Mutating a minibinder against GMP synthase subunit A

The target is GMP synthase [glutamine-hydrolyzing] subunit A from Methanobrevibacter smithii.

Target sequence: MTILVINNKGQYNHRIQRSLQYLKIPTELVPNTLSIEEIEAKNPIGLILGGGPSIEGAGNSEEYIKHFDIPILGICLGHQLIAKAYGGQIDTSNTESYAKVEINIVNDENLFSGLAPKMEVWSSHKDEVKSIPDDFEILANSNLCDVESFKHTEKDVYGIQFHPEVHHTPKGSTIFENFYEICKKRCNND

Starting binder: QPEEEFVERYDTRAELVAALQREFPGASFEQVDDETIDIDFPDGVDSGEVLVVHRLIEAFRRKQQ

Predicted structure:
């Protein structure tokens, strides 16, 4: 009953794994170059797409997004990869953002359960989602970023632009607990 | 260019980590694999310092390519 963390080569992918381990959630950090068959052989109940320096360096992550029907959470770059894979637009403007930011939670039914109406998060990115795809809805926004989080309207596919895995996001562990609950419910329904 | 000039002095991530630790003593840096430097900034860190650190790491990544 393992959540796989896809290492997209950002600074915090090991912290995603550590956050799950702290919560006693079975997890493994794997390279973004594993084939679909290698991922399937691990029998994951969910995927977390980690952060990274570029879309071009994301290995097979887009292929995973398009192939797997298990729950997927994209963090930072992973959030942008999901938006792009479904036809959204990424703003590659040169404005970098590194700050503590207060996000407004506009939907708390799943990923943000127990966190509404507002949450303090660590923002560390230079690209952002400019527009979400048609089959997605916004879960959170901020004064810094209009698309802090989204979900697919029909699939268990979620994105967050901020970093729940760092201590500067004090309630970040709740995001991982909520994602694990989504994965477990999906596994029970299969 | 200042980021490229800085990182040009170092050939490995281990060397870069040592240099970052000297230049930014309030933060901690750890090479956690061949391609990754984990960073722990203190509470209240200046956002300009965070920006510079991230730019230095990205410049080193470009150098390695």
């Amino acid at each position: 009953m393992t959540i796989l963390v896809i290492n997209n080569k950002g600074q915090y992918n090991h912290r995603i794994q550590r956050s799950l381990q702290y919560l006693k959630i079975p997890t493994e950090l794997v390279p973004n170059t594993l084939s679909i068959e290698e991922i399937e052989a691990k029998n994951p109940i969910g995927l977390i797409l980690g952060g990274g320096p570029s879309i071009e360096g994301a290995g097979n992550s887009e292929e995973y997004i398009k192939h797997f029907d298990i729950p997927i959470l994209g963090i930072c770059l992973g959030h942008q990869l999901i938006a792009k894979a479904y036809g959204g637009q990424i703003d590659t403007s040169n404005t970098e953002s590194y700050a503590k930011v207060e996000i407004n939670i506009v939907n708390d039914e799943n990923l943000f359960s127990g966190l509404a109406p507002k949450m303090e998060v660590w923002s560390s990115h230079k690209d952002e989602v400019k527009s979400i795809p048609d089959d997605f809805e916004i879960l959170a926004n901020s004064n810094l970023c209009d698309v802090e989080s989204f979900k697919h309207t029909e699939k268990d596919v979620y994105g967050i632009q901020f970093h729940p895995e760092v201590h500067h996001t004090p309630k970040g562990s709740t995001i991982f607990e909520n994602f694990y609950e989504i994965c477990k419910k999906r596994c029970n329904n299969d | 260019q200042p980021e490229e000039e800085f990182v040009e002095r170092y050939d490995t991530r281990a060397e870069l980590v040592a240099a970052l630790q000297r230049e930014f003593p309030g933060a901690s840096f750890e090479q956690v694999d061949d391609e990754t430097i984990d960073i722990d900034f203190p509470d209240g860190v200046d956002s300009g310092e965070v920006l510079v650190v991230h730019r230095l790491i990205e410049a080193f990544r470009r150098k390695q390519q």

Every structure and outcome here is a computed prediction; none was measured.

1. What happens when the binder's Val32 goes to Leu and its Asp33 to Gln? The pair is predicted to be neutral, and the starting design remains the parent. Val32, on the first strand, and Asp33, in the next loop, both rest against target His14. The mutant cannot be placed reliably, so whether the longer side chains keep that contact is unknown.

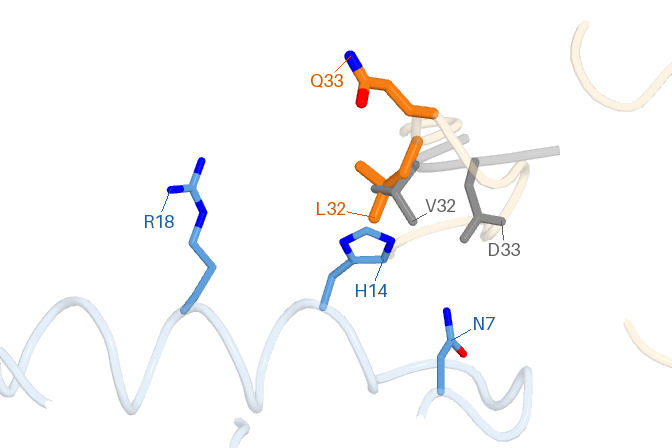
Val32 to Leu and Asp33 to Gln, with old side chains gray, new ones orange, and target Asn7, His14 and Arg18 blue. Throughout, dashed lines are the polar contacts of just the one model drawn; only those that persist from model to model count as bonds in the text.

2. How do Leu51 to Met and His54 to Val, in the binder's third helix, compare with the parent? They score slightly above it and are carried forward. Both positions still touch target Tyr98, although position 51 leaves target Glu96, and binder Ile39 gains a backbone hydrogen bond to target Tyr12. Nonpolar side chains plausibly suit the tyrosine ring, but neither mutation can be credited alone.

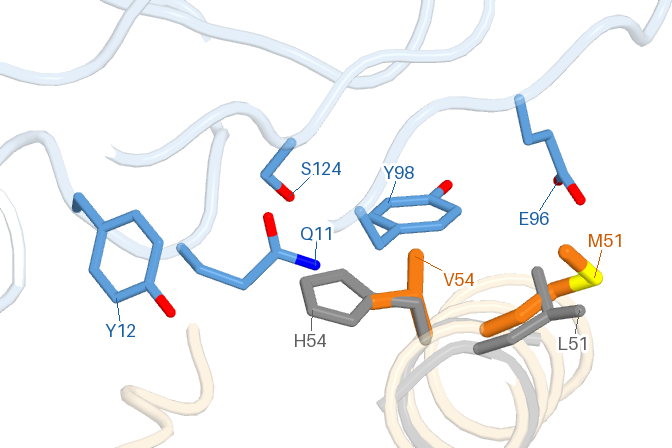
Leu51 to Met and His54 to Val, with target Gln11, Tyr12, Glu96, Tyr98 and Ser124.

3. What follows from Ile39 to Pro with Arg61 to Gln? Predicted affinity decreases sharply, and the parent stays. Ile39, on the second strand, lies against target Gln11 and makes a backbone hydrogen bond to target Tyr12. Arg61, in the third helix, bonds to the backbone of target Lys9 and touches target Pro53. With no dependable model of the mutant complex, the loss cannot be traced to either site.

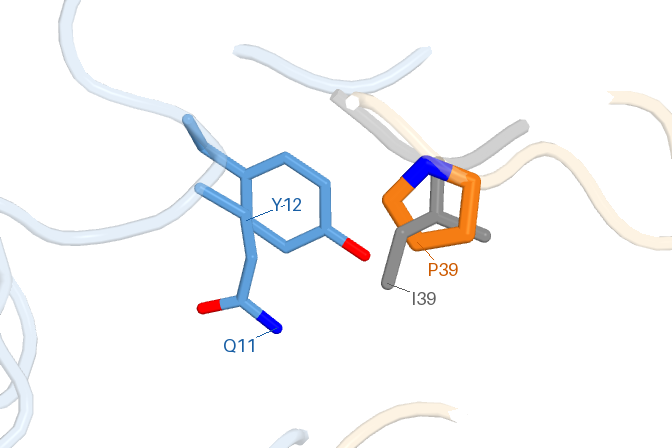
Ile39 to Pro beside target Gln11 and Tyr12.

4. How does the binder fare with Ile37 to Tyr and Pro42 to Tyr? It scores far below the parent, and both mutations are dropped. Ile37, on the second strand, only grazes target Gln11, as the loop residue Pro42 does target His168. These faint contacts do not explain the loss. Bulky rings might disturb the strand and loop, but the mutant's placement is uncertain.

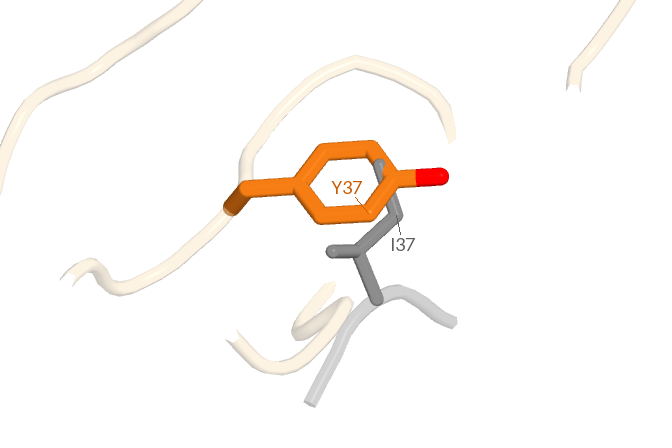
Ile37 to Tyr, with the old binder laid onto the new pose and no target residue near enough to draw.

5. What is the effect of Val32 to Ala and Val54 to His? Together they are predicted to be deleterious, so neither is kept. In the parent, Val32 meets target His14 and Val54 meets target Tyr98. Alanine offers less surface and histidine is more polar, which could weaken packing against these rings, though no trustworthy pose confirms it.

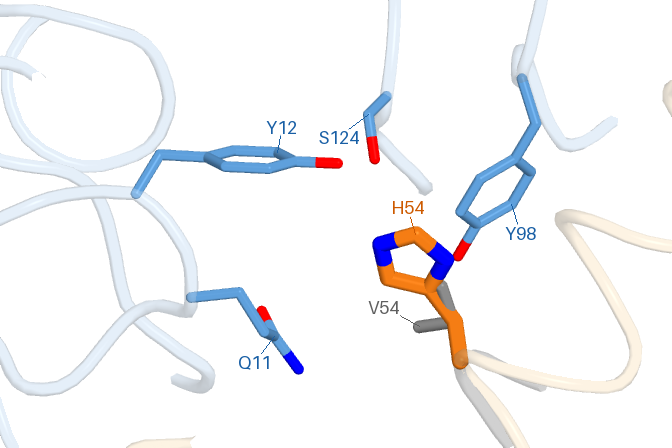
Val54 to His among target Gln11, Tyr12, Tyr98 and Ser124.

6. Where do Arg61 to Gln and Gln64 to Leu, near the end of the third helix, leave the design? It is predicted to bind more tightly and becomes the parent. Gln61 only brushes target Lys9 and Pro53, where arginine made a hydrogen bond and packed, and position 64 has no lasting contact before or after. The contacts do not explain the gain. Removing a positive charge near target Lys9 may help, as may leucine's preference for helices.

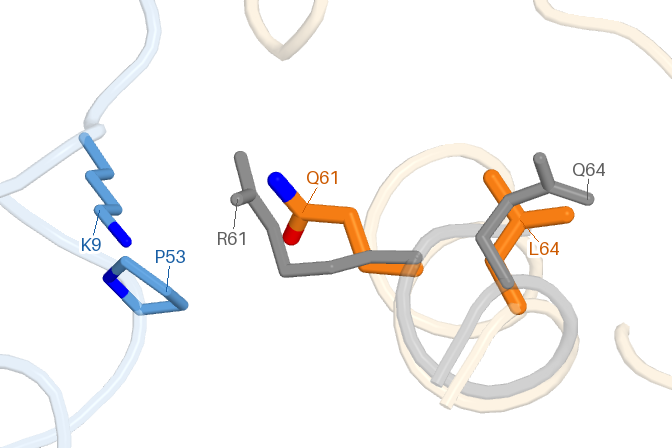
Arg61 to Gln and Gln64 to Leu, with target Lys9 and Pro53.

7. What do Glu35 to Asp and Arg55 to Glu do? They are predicted to destabilize the complex and are set aside. On the second strand, Asp35 keeps the salt bridge to target Lys9 but loses the packing. In the third helix, Arg55 paired with target Glu96, whereas Glu55 puts a like charge beside it and pairs with target Lys126 instead. Among other shifts, binder Asp40 loses its salt bridge to target Arg15. The new pairing probably fails to offset the repulsion and lost contacts.

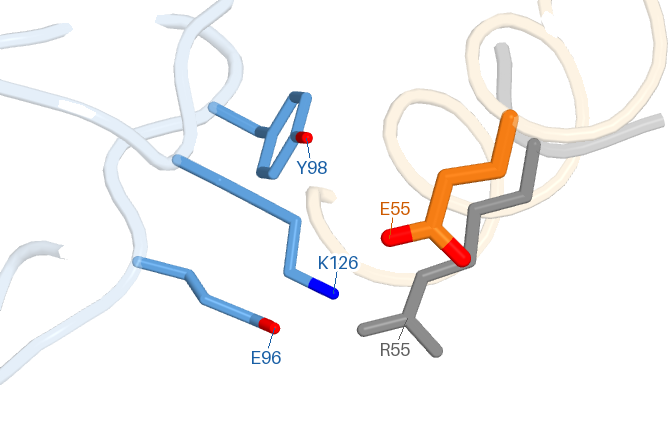
Arg55 to Glu near target Glu96, Tyr98 and Lys126.

8. How does the complex respond to Val32 to Gln and Ile39 to Val? Predicted affinity increases, and both mutations pass into the parent. Position 32 still lies against target His14, and position 39 keeps its backbone hydrogen bond to target Tyr12. Their neighbours shift: binder Asp33 releases target His14, and binder Glu35 stops packing against target Lys9, while binder Asp34 gains hydrogen bonds to the target's Asn7 and Lys9 and settles against its His14. This rearrangement may underlie the gain.

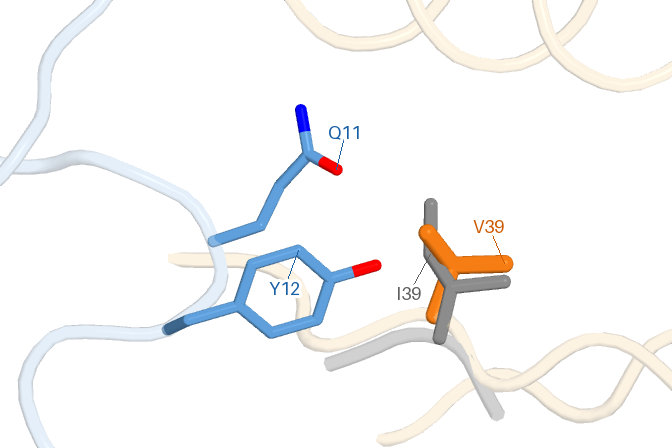
Ile39 to Val beside target Gln11 and Tyr12.

9. What comes of Val39 to Phe and Gln61 to Arg? The mutant is predicted to bind much more weakly and is discarded. Both positions keep their hydrogen bonds and add packing, Phe39 against target Gln11 and Arg61 against target Pro53. Binder Gln32 also reaches target Arg18, but binder Asp34 loses the contacts gained in round 8. The large ring or the restored charge may seat the binder less well, so added contacts need not mean a better design.

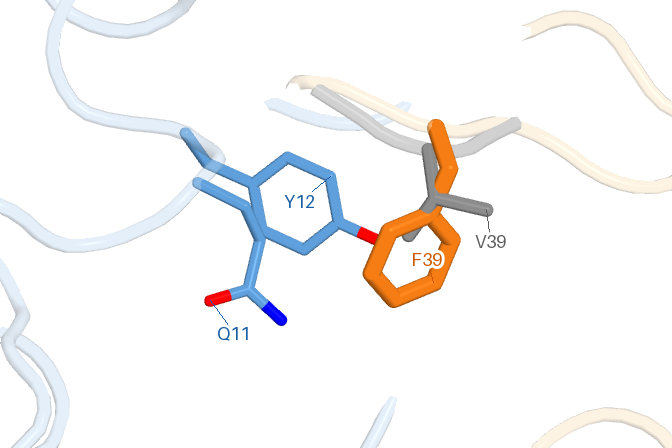
Val39 to Phe beside target Gln11 and Tyr12.

10. How do Val17 to Ala and Gln32 to Val rank? They score below the parent, which stands. Val32 still touches target His14, but binder Asp34 gives up the target's Asn7, Lys9 and His14, and binder Asp33 returns to that histidine. This reverses the shift of round 8, suggesting that position 32 influences the loop. Position 17, in the second helix, has no steady target contact, though shrinking it could affect the fold.

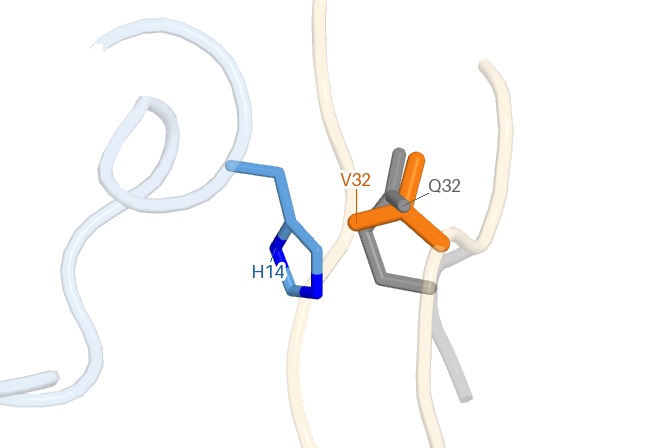
Gln32 to Val next to target His14.

11. What results from Val39 to Phe with Asp40 to Ser? The pair is predicted to be strongly deleterious and is not retained. Asp40, on the second strand, forms a salt bridge with target Arg15 and a hydrogen bond with target His167, and neutral serine cannot replace its charge. No reliable pose emerges, and Phe39, at the position bonded to target Tyr12, also appears in round 9's loss, so either mutation could be responsible.

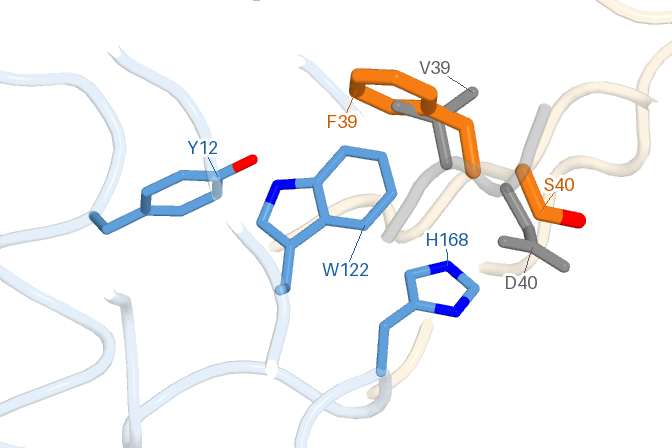
Val39 to Phe and Asp40 to Ser, with the old binder laid onto the new pose, near target Tyr12, Trp122 and His168.

12. What if Gln32 goes to Phe and Val50 to Glu? Predicted affinity decreases steeply, leaving the parent in place. Val50, in the third helix, nestles against target Tyr98 and Trp122, where a carboxylate would probably lose water without finding a countercharge. Phe32 also replaces the polar side chain at target His14. The new contacts are too uncertain to separate the two effects.

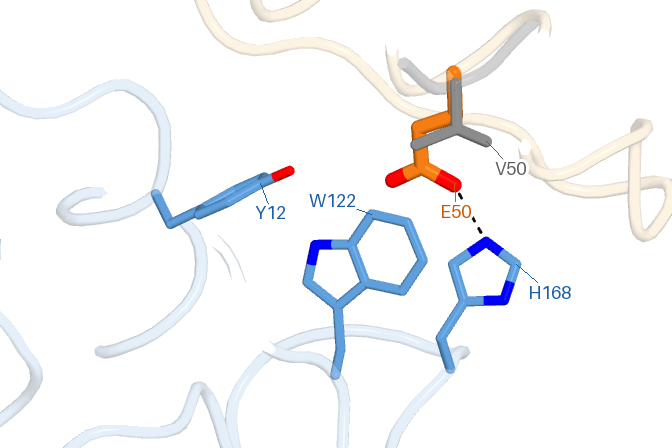
Val50 to Glu, with the old binder laid onto the new pose, near target Tyr12, Trp122 and His168.

13. How do Ile37 to His and Glu58 to Met affect the complex? They are predicted to destabilize it greatly, and neither goes forward. Ile37 skims target Gln11, while Glu58, in the third helix, leans on target Pro53. The mutant has no well-defined pose. As in round 4, a large loss accompanies replacing Ile37, which may support the binder's fold, but neither round isolates it.

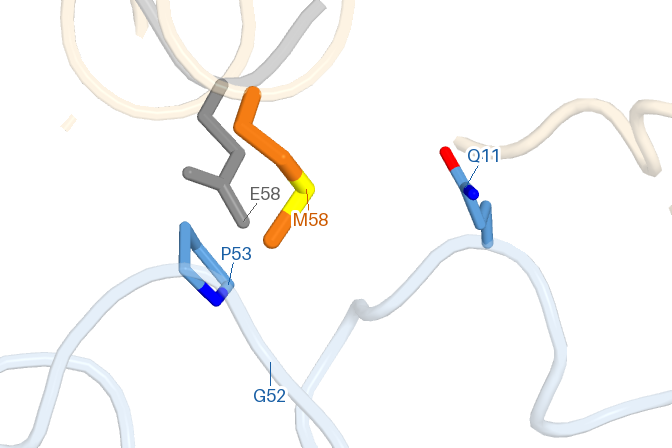
Glu58 to Met near target Gln11, Gly52 and Pro53.

14. What is the result of Val17 to Ala, Val39 to Pro and Arg62 to Lys? This design scores far below the parent and is dropped. Val17 makes no steady target contact, Val39 bonds to target Tyr12, and Arg62, in the third helix, sits near the like charge of target Lys126. Lysine preserves that charge. Without a credible pose the cause stays open, although Ala17 also features in round 10's loss.

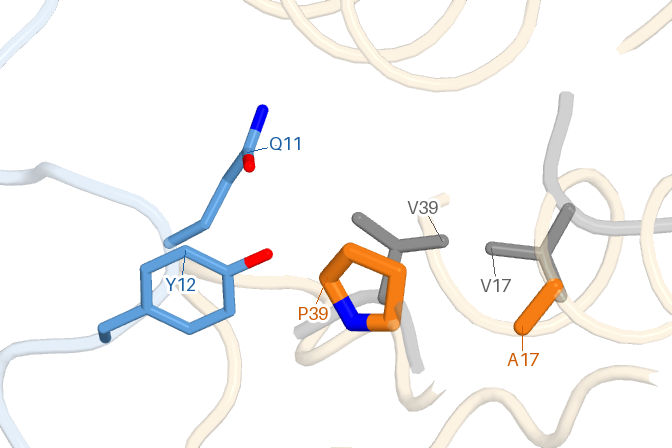
Val39 to Pro and Val17 to Ala, with target Gln11 and Tyr12.

15. What about Asp40 to His and Arg55 to Asn? The binder is predicted to bind far more weakly, so the parent is unchanged. Each mutation removes a charge used in a salt bridge, Asp40's with target Arg15 and Arg55's with target Glu96. The mutant's position is unresolved, but lost charge pairing is a likely explanation and agrees with rounds 7 and 11.

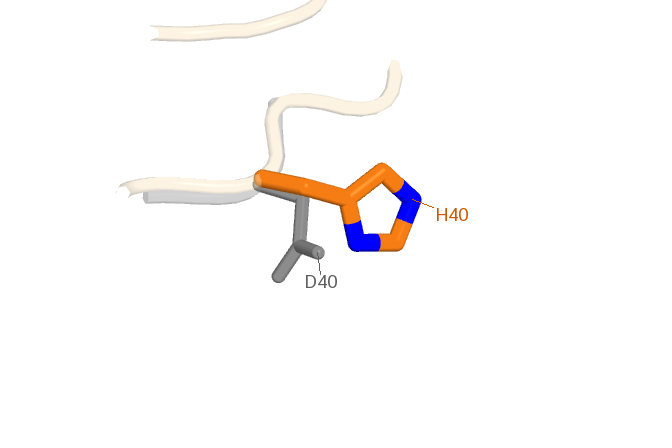
Asp40 to His, with the old binder laid onto the new pose and no target residue near enough to draw.

16. How does the design fare with Arg13 to Tyr, Val39 to Pro and Glu49 to Lys? The combination is predicted to be beneficial and becomes the parent. Pro39 keeps the backbone hydrogen bond to target Tyr12, which proline can accept through its carbonyl, and adds packing against target Gln11 and Tyr12. Binder Asp34 loses its contacts, but binder Gln32 and Glu35 gain hydrogen bonds to target His14 and Asn7 respectively, and binder Val54 reaches target Gln11. Positions 13 and 49, in the second and third helices, have no steady target contact in either form. Given rounds 3 and 14, any benefit of Pro39 seems to depend on the surrounding sequence.

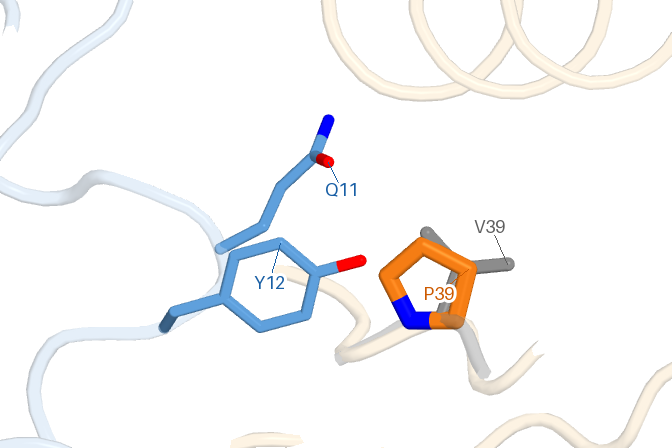
Val39 to Pro beside target Gln11 and Tyr12.

17. What do Glu30 to Trp and Met51 to Leu bring? The mutant scores level with the parent, which is retained. On the first strand, Glu30 only grazes target Arg18, and Trp30 finds no lasting partner. Leu51 meets target Tyr98 as methionine does, suggesting that either can serve. Binder Asp43 gains a hydrogen bond to target His168, perhaps offsetting the packing lost by binder Ser47 at target Tyr98 and binder Val54 at target Gln11.

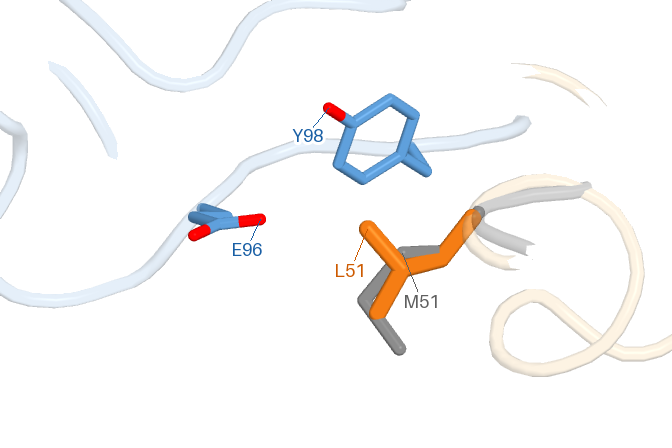
Met51 to Leu near target Glu96 and Tyr98.

The best design comes from round 16. It scores far above the start and has a confidently predicted interface. It carries Arg13 to Tyr, Val32 to Gln, Ile39 to Pro, Glu49 to Lys, Leu51 to Met, His54 to Val, Arg61 to Gln and Gln64 to Leu.

Final binder: QPEEEFVERYDTYAELVAALQREFPGASFEQQDDETIDPDFPDGVDSGKVMVVVRLIEAFQRKLQ

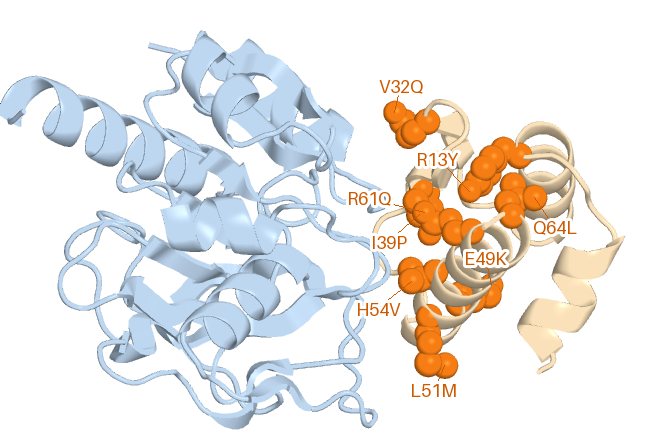
The final complex, with the target pale blue, the binder pale orange and side chains that differ from the start as orange spheres.

The predictions favor a binder whose second strand lies along target Gln11 and Tyr12, with a compact residue at position 39: valine or, in a suitable sequence, proline. Acidic side chains flank it, Asp38 pairing with target Arg15 and Arg18, and Asp40 with target Arg15 and His167. Binder Phe41 adds packing against target Trp122 and a backbone hydrogen bond to target His168. In the third helix, they favor nonpolar residues at 50, 51 and 54 around target Tyr98, and a positive charge at 55 facing target Glu96. Polar Gln32, Glu35 and Gln61 complete the interface, bonding respectively to the target's His14, Asn7 and Lys9 backbone.

The predictions disfavor designs that remove the charges at 40 or 55, put a carboxylate at 50, or carry phenylalanine at 39, an aromatic ring at 37 or alanine at 17. Each of these mutations comes with others, so these cautions are inferences from combinations.